A histidine in the cupin fold, within hydrogen-bonding reach of the binder's C-terminal backbone, marks the site examined here. The target is a cupin type-2 domain-containing protein from leotiomyceta, and the binder is a 65-residue miniprotein with three helices. All structures and binding effects are computed rather than measured, and may be mistaken.

Target sequence: MSSQELPHPKRFITDHDAEGKAIFNTSIPEEVPAKIIGCGDKFFLGYTTTESPVEFAGNKDIESYGRYLENLPGVVIPGGTVLRFVDMRPGGVSPMHRTVSLDYGVVLEGQVIVRLDSGESRLMRRGDVTIQRGTMHEWENASKTEWARMMYVLQDSKPLTVGGKELGEDYGKGMEDVRPSGN

Starting binder: QYSDAELDALVERSYERYIENPDSPELRRDYRDYLQMAYRRVKERRARGDDENDEFVEKYGGMFI

The two are predicted to dock like this:
Amino acid sequence: MSSQELPHPKRFITDHDAEGKAIFNTSIPEEVPAKIIGCGDKFFLGYTTTESPVEFAGNKDIESYGRYLENLPGVVIPGGTVLRFVDMRPGGVSPMHRTVSLDYGVVLEGQVIVRLDSGESRLMRRGDVTIQRGTMHEWENASKTEWARMMYVLQDSKPLTVGGKELGEDYGKGMEDVRPSGN
Amino acid sequence: QYSDAELDALVERSYERYIENPDSPELRRDYRDYLQMAYRRVKERRARGDDENDEFVEKYGGMFI
């Protein structure tokens, strides 16, 4: 029996009417569109902000988010936040990598392993949270048969220096992008 | 260097082998290594501005989370 993909998430954006009462803004469709990435994993841009504190006047945040839906942002928006969902196919593994950011990550469905470059790892179940503090990590869907969903909220961070070395964006070691030498 | 088509096939083939035998650390490592190779290629193309209308970049470019 094949694994069943998860339904696309919905997100509900609030607004105010002319009298200041709270309503829902429906200018952007409430189902978040998927971008297929990697080996069939799904990426969903759930919201963005571009400044702190956030400016709601003139629906600046909603308008900016709408533009990003047409031209996706990087992982982190300087001065702002990115909320995203990631659906990981059974057994899927992300690259080992680091971004200069504070990342809240929560398991919404399934079970996910976070591994750090120290070799330490944690199995996360639904509702468990990581707080990534600019750390080198990879994600793995712990199920070989079921899809998993993570939700992430990311904000930029100041650079961190450890042992005299500034820790910037980085990708872990892997095979070189060449064929192995023949034997 | 593998062509884009060759590397894409290696990523998919290594995933299939790994899922069929998920207790093999060697098969898991192969899958992870080919994925990392594909992501490095995307980073390289983006850095030199050689990524417009690039199907390989489109497929692999969203996994840096």

Each variant is built on the current lead, initially the starting binder, and compared with it. Mutations are always in the binder.

The first variant changes Glu6 to Phe and Tyr15 to Ser, both in helix 1. Glu6 has no steady contact, while Tyr15 lies against the target's Arg89 and Pro90 and hydrogen-bonds to the proline's backbone. What the pair produces is weaker predicted binding. No reliable pose emerges, possibly in part because serine is too short to replace the ring.

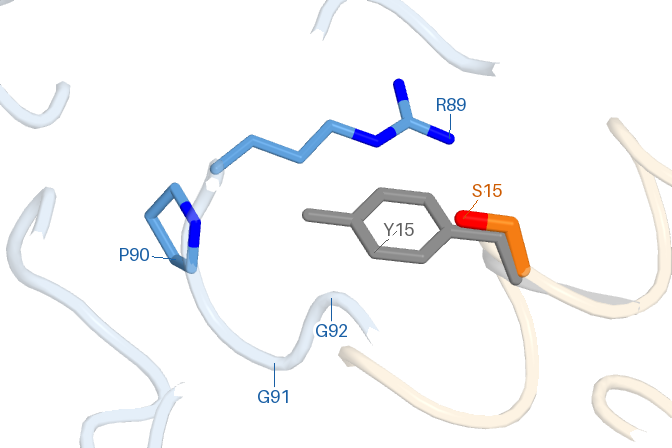
Tyr15 to Ser, overlaid on the lead's pose near target Arg89 and Pro90, with the old side chain gray, the new one orange and target residues blue. The close-ups each come from a single predicted structure, whose polar contacts are dashed; a bond that most other predictions lack is treated as absent in the text.

Arg32 to Lys, in helix 2, comes with Met63 to Gly in the tail. Arg32 pairs with the target's Glu138 but lies near its like-charged Arg115, and Met63 rests on target Ile37 and Gly38. This variant is a stronger predicted binder and becomes the current lead. Lys32 keeps the salt bridge and meets target Val93, while Gly63 only grazes the surface. Reduced repulsion or a more flexible tail could be responsible.

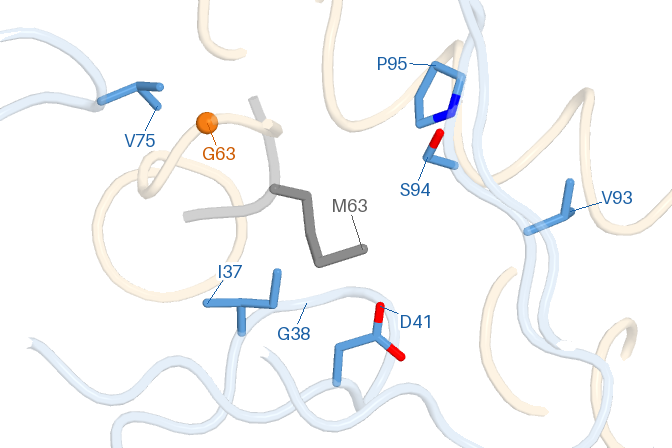
Met63 to Gly, near target Ile37, Gly38 and Val75.

The next variant combines Tyr18 to Asn, Asp33 to Phe, Gly62 to Leu and Ile65 to Asn. Tyr18 contacts the target's Gly91 and Lys144, Asp33 meets its Met175, and Gly62 makes little contact. Ile65 fills a target pocket of Phe43, Val75, Arg84, Tyr152 and Leu154, with backbone hydrogen bonds to His97, His137 and Trp139. The set counts as a predicted loss for binding. Asn65 keeps those bonds and adds one to Arg84, but it gives up most of the nonpolar packing, and Asn18 leaves Gly91. New contacts from Phe33 and Leu62 apparently do not compensate.

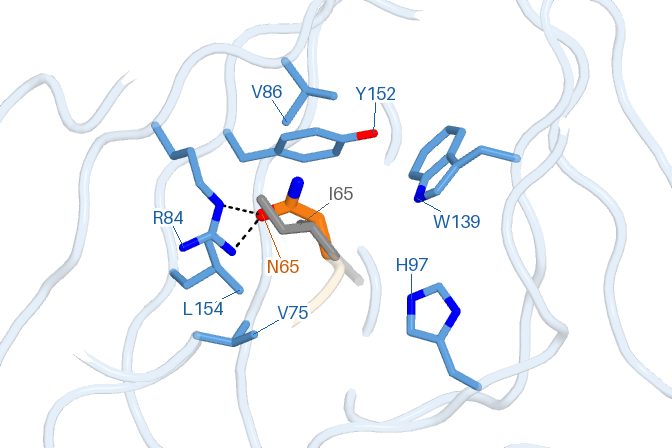
Ile65 to Asn, among target Val75, Arg84, Tyr152 and Leu154.

Ile19 to Leu, Arg40 to Asn, Phe64 to Tyr and Ile65 to Val are made together. Ile19 touches the target's Lys144, Arg40 skims its Gly172 loop, Phe64 lies on its Cys39, Ser94, Pro95 and His97, and Ile65 occupies the pocket. The modelled result is tighter binding, and all four mutations are carried forward. Asn40 meets target Tyr171 and hydrogen-bonds to the Gly172 backbone, Tyr64 reaches target Ile37 and Phe43, and Val65 retains the backbone bonds and some nonpolar packing. Leu19 makes little contact. A better-anchored helix 2 and tail may explain the gain, though no mutation is isolated.

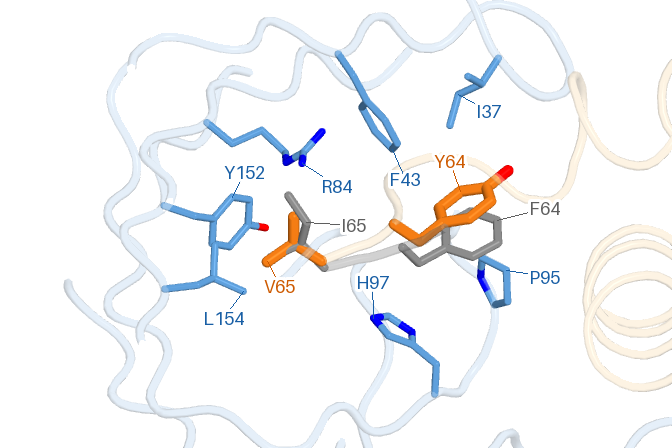
Ile65 to Val and Phe64 to Tyr, with target Phe43, Pro95, Tyr152 and Leu154.

Tyr15 to Arg is paired with Leu35 to Met. Tyr15 contacts the target's Cys39, Arg89 and Pro90, and Leu35 covers its Ser94 and Pro95. Against the current lead, this variant is predicted to be a much weaker binder. Arg15 loses the backbone bond and brings a positive charge beside Arg89, where repulsion is likely. Met35 shifts to Cys39.

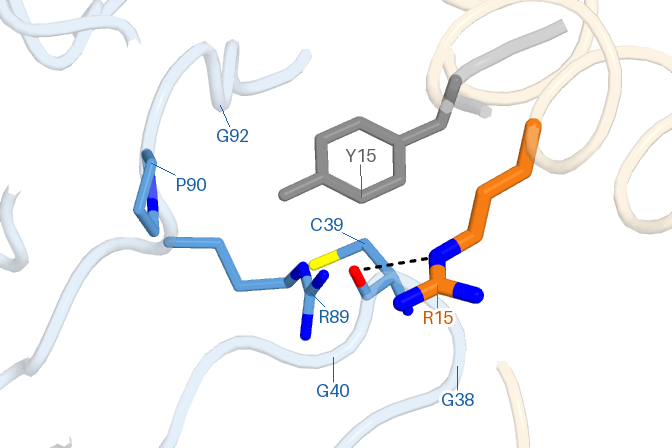
Tyr15 to Arg, beside target Cys39, Arg89 and Pro90.

In helix 2, Arg28 to Ala accompanies Tyr31 to Phe. Arg28 forms a salt bridge with the target's Glu140, close to Arg115, and Tyr31 lies on target Val93. The pair is unfavorable for predicted binding. Ala28 has no steady contact, whereas Phe31 keeps Val93 and adds target Cys39. The missing salt bridge is a plausible cause, although the lost hydroxyl may also matter.

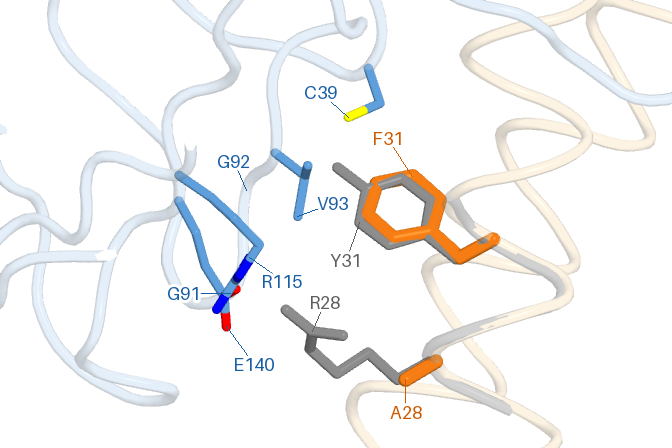
Tyr31 to Phe and Arg28 to Ala, with target Val93, Arg115 and Glu140.

Another variant carries Glu58 to Lys, in helix 3, and Gly62 to Arg. Glu58 pairs with the target's Lys35, and Gly62 brushes its Ile37 and Phe43. These mutations produce far weaker predicted binding. The binder finds no dependable pose, perhaps because both add positive charge near Lys35 or because arginine crowds the tail.

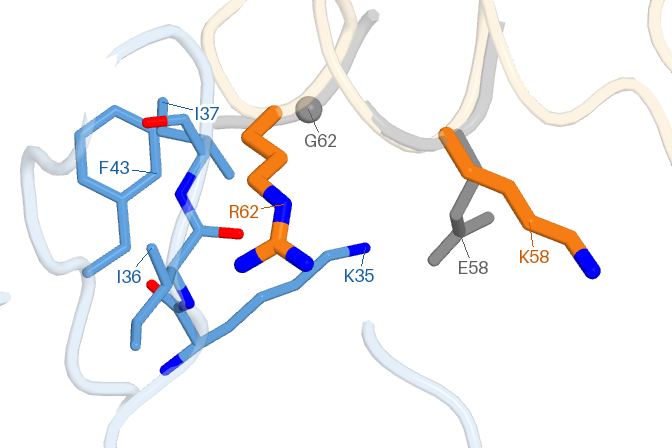
Gly62 to Arg and Glu58 to Lys, overlaid on the lead's pose near target Lys35, Ile37 and Phe43.

Gln1 to Asp is tested with Tyr39 to His, Asn40 to Trp and Glu44 to Phe. Gln1 touches the target's Asp177. The other three all contact its Tyr171, with Tyr39 also on Pro95 and His97, and Asn40 and Glu44 supplying hydrogen bonds. The variant is a much poorer binder in the prediction, and its placement is uncertain. Altering so much around Tyr171 probably disrupts that patch, and Asp1 may repel Asp177.

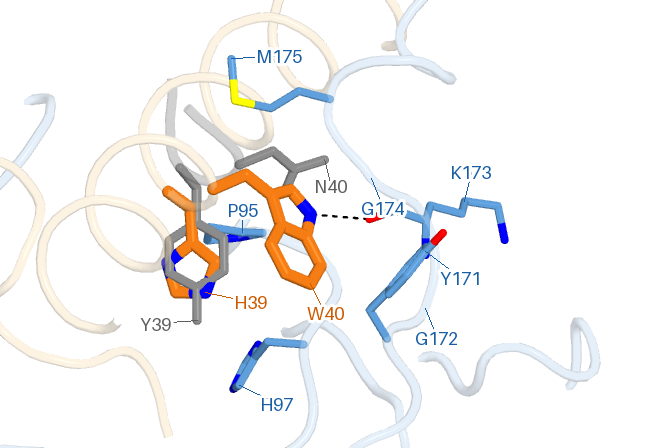
Asn40 to Trp and Tyr39 to His, with target Pro95, His97, Tyr171 and Gly172.

Arg28 to Lys and Lys43 to Met come next. Arg28 sits between the target's Glu140 and Arg115, while Lys43 pairs with its Glu169 and leans on Tyr171. The combination is a predicted gain and becomes the current lead. Lys28 keeps the Glu140 salt bridge, and Met43 stays on Tyr171 without one. Lysine may be easier to accommodate near Arg115, or methionine may suit the aromatic ring better.

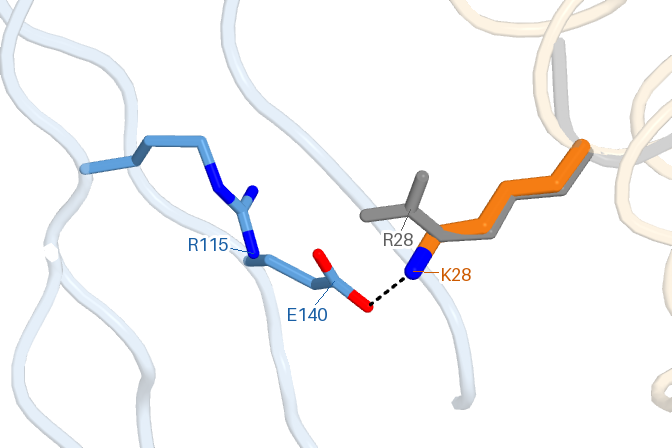
Arg28 to Lys, with target Arg115 and Glu140.

Gln36 to Tyr is a single mutation in the middle of helix 2. Gln36 fits against the target's Pro95, Met96 and Gly172 and hydrogen-bonds to the Met96 backbone. The computed effect is much weaker binding. Tyr36 keeps that bond and adds one to target Glu138, but the pose shifts and the binder's N-terminus loses its contacts with target Asp177, Arg179 and Pro180. The ring seems too bulky to let the helix sit as before.

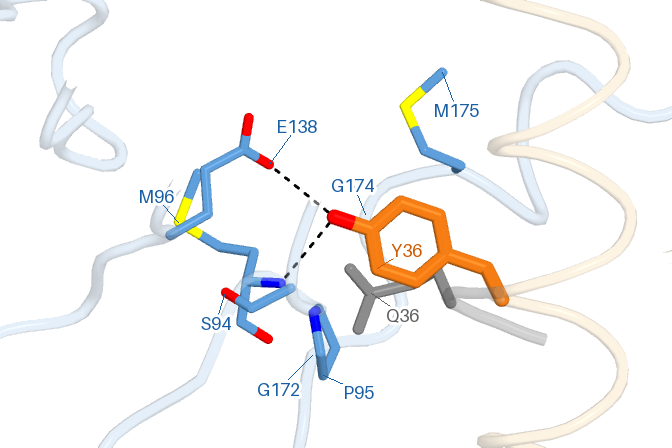
Gln36 to Tyr, among target Pro95, Met96, Glu138 and Met175.

Tyr39 to Trp, also made alone, replaces a ring that spans the target's Pro95, His97 and Tyr171. This variant is expected to bind less strongly than the current lead. Trp39 holds the first two but loses Tyr171, which suggests that shape matters more here than aromatic area.

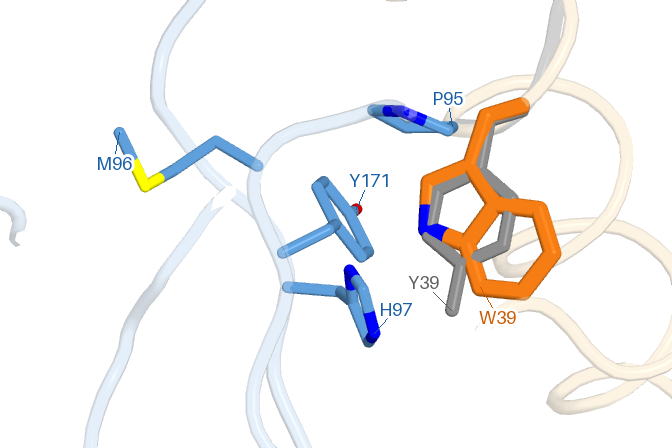
Tyr39 to Trp, with target Pro95, His97 and Tyr171.

Leu19 to Met alters a helix 1 residue that only skims the target's Pro90, Gly91 and Lys144. The mutation is about neutral for predicted binding, and Leu19 stays. Met19 sits more firmly on Pro90 and Lys144, but the binder's Tyr31 loses its contact with target Gly92 and its bond to the Val93 backbone. The effects may cancel.

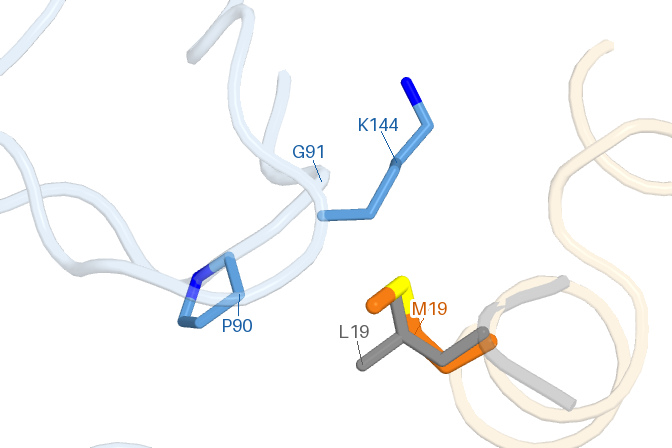
Leu19 to Met, near target Pro90, Gly91 and Lys144.

Leu35 to His changes a helix 2 side chain resting on the target's Val93, Ser94 and Pro95. It yields tighter predicted binding, and the variant becomes the current lead. His35 keeps the packing on Ser94 and Pro95 and hydrogen-bonds to the Val93 backbone, while the binder's Val65 gains contact with target Asp103. Histidine probably suits this loop because it both covers the surface and satisfies a polar backbone group.

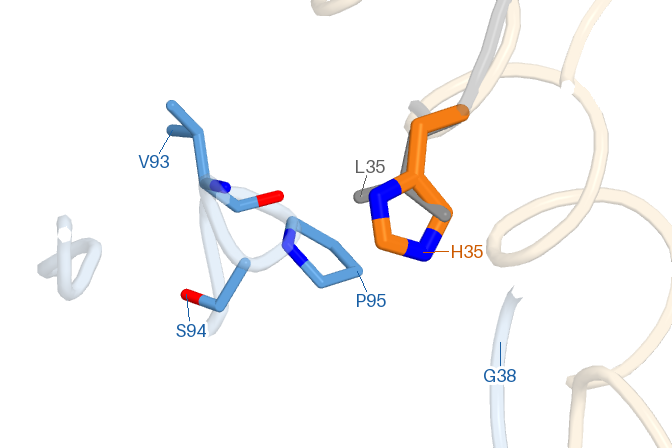
Leu35 to His, against target Val93, Ser94 and Pro95.

Tyr2 to Glu, Glu6 to Trp, Tyr15 to Gln and Glu44 to Ser form the next variant. Tyr2 lies on the target's Arg179, with which Glu6 now forms a salt bridge. Tyr15 holds target Arg89 and Pro90, and Glu44 hydrogen-bonds to target Tyr171. The variant is modelled as a far weaker binder, with no trustworthy pose. Three separate patches change at once, so the cause cannot be narrowed down.

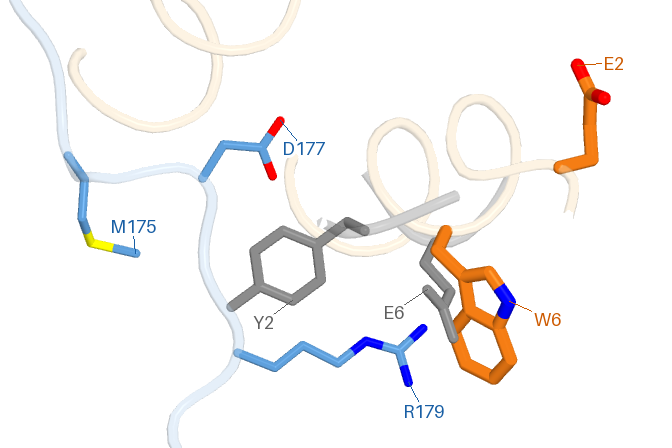
Glu6 to Trp and Tyr2 to Glu, overlaid on the lead's pose near target Asp177 and Arg179.

Asn40 to Phe is combined with Val65 to Met. Asn40 contacts the target's Tyr171 and the Gly172 backbone, and Val65 sits among its Arg84, Asp103, Tyr152 and Leu154. The pair is a setback for predicted binding. Met65 keeps the backbone bonds and trades Asp103 for target Val75, while Phe40 stays on Tyr171 but cannot bond to Gly172. That loss may loosen the loop, since the binder's Gln36 also loses its packing on Gly172.

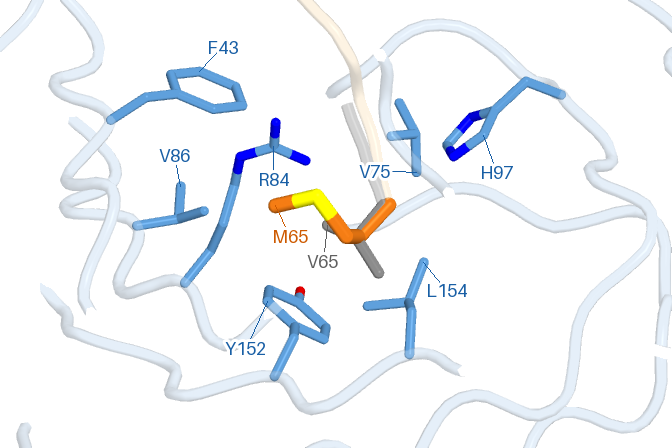
Val65 to Met, among target Val75, Arg84, Tyr152 and Leu154.

Tyr39 to Trp returns alongside Tyr60 to Glu in helix 3. Tyr39 spans the target's Pro95, His97 and Tyr171, and Tyr60 covers its Gly38 and Cys39. What they produce is much weaker predicted binding, with the pose unresolved. Trp39 alone cost less in an earlier lead, so replacing the Tyr60 ring with a charge probably adds to the damage.

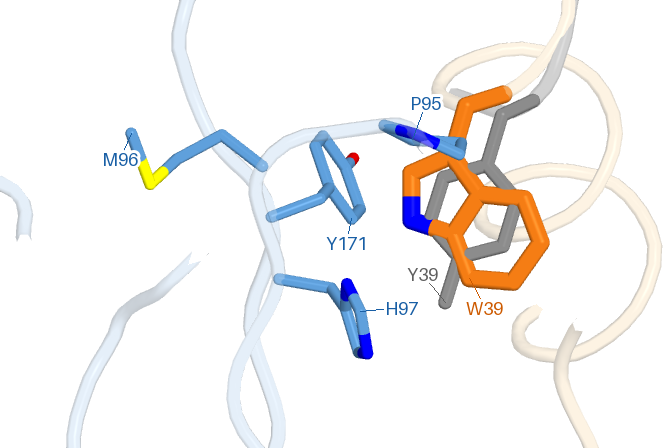
Tyr39 to Trp, overlaid on the lead's pose with target Pro95, His97 and Tyr171.

Lys28 to Asn comes with Tyr60 to Leu. Lys28 pairs with the target's Glu140, again near Arg115, and Tyr60 lies over target Gly38 and Cys39. Set against the current lead, this variant is a far weaker predicted binder. Asn28 makes no steady contact, and Leu60 reaches only Gly38. Both losses fit the earlier variants at these positions, and either could dominate.

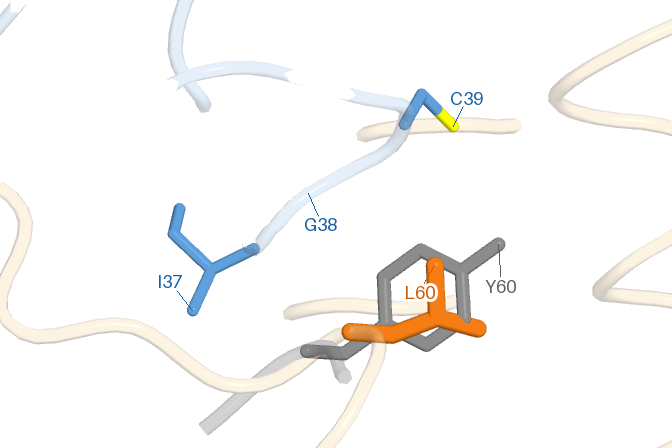
Tyr60 to Leu, with target Ile37, Gly38 and Cys39.

A further variant carries Gln1 to His, Tyr15 to Asp, Tyr31 to His and Glu44 to Phe. Gln1 touches the target's Asp177, and the other three hydrogen-bond to the target at Pro90, Val93 and Tyr171, respectively. The set amounts to a large predicted loss. Asp15 gains a salt bridge with target Arg89 and His31 still touches Val93, but His1 barely reaches Asp177 and Phe44 has no steady contact. The vanished hydrogen bonds, including the one from the binder's His35, probably outweigh the new charge pair.

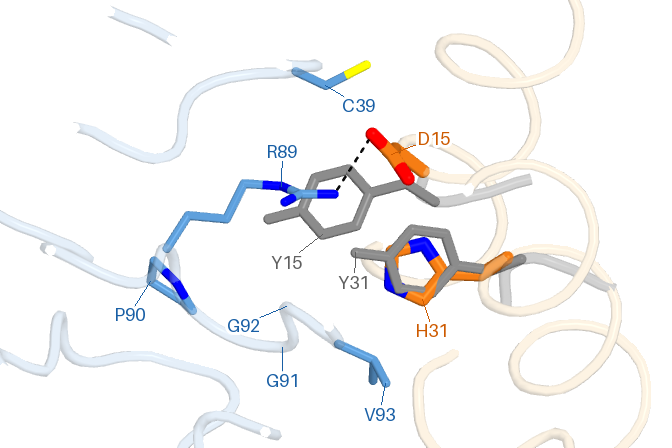
Tyr31 to His and Tyr15 to Asp, with target Arg89, Pro90 and Val93.

The best design overall is the lead obtained with Leu35 to His. It also carries Leu19, Lys28, Lys32, Asn40, Met43, Gly63, Tyr64 and Val65. It is predicted to bind far better than the starting binder, and its interface is modelled with confidence.

Final binder: QYSDAELDALVERSYERYLENPDSPELKRDYKDYHQMAYNRVMERRARGDDENDEFVEKYGGGYV

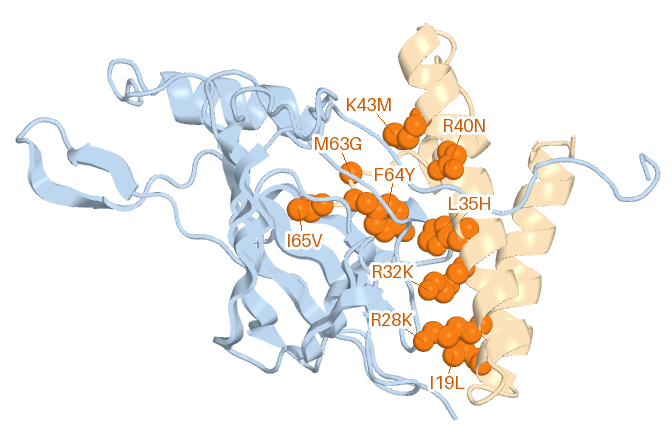
The final complex, with the target pale blue, the binder pale orange and side chains that differ from the start as orange spheres.

For this target, the predictions favor a helix 2 that hydrogen-bonds to exposed loop backbone. The binder's Tyr31 and His35 bond to target Val93, Gln36 to Met96 and Gly172, and Asn40 to Gly172. Tyr39, Met43 and Glu44 gather around the target's Tyr171, and lysines at binder positions 28 and 32 pair with its Glu140 and Glu138. On the flanks, tyrosines are favored at binder positions 15 and 60, over the target's Arg89 and Gly38. The favored tail has glycine at 63, tyrosine at 64 and a small nonpolar residue at 65, whose backbone meets target His97, His137 and Trp139.

The clearest things to avoid, according to single mutations, are tyrosine at binder position 36 and tryptophan at 39, whereas position 19 accepts leucine or methionine. Combined mutations argue, less directly, against losing the positive charge at 28, replacing Tyr15 or Tyr60, placing large rings at 40 or 44, and adding positive charge near the target's Lys35 or Arg89.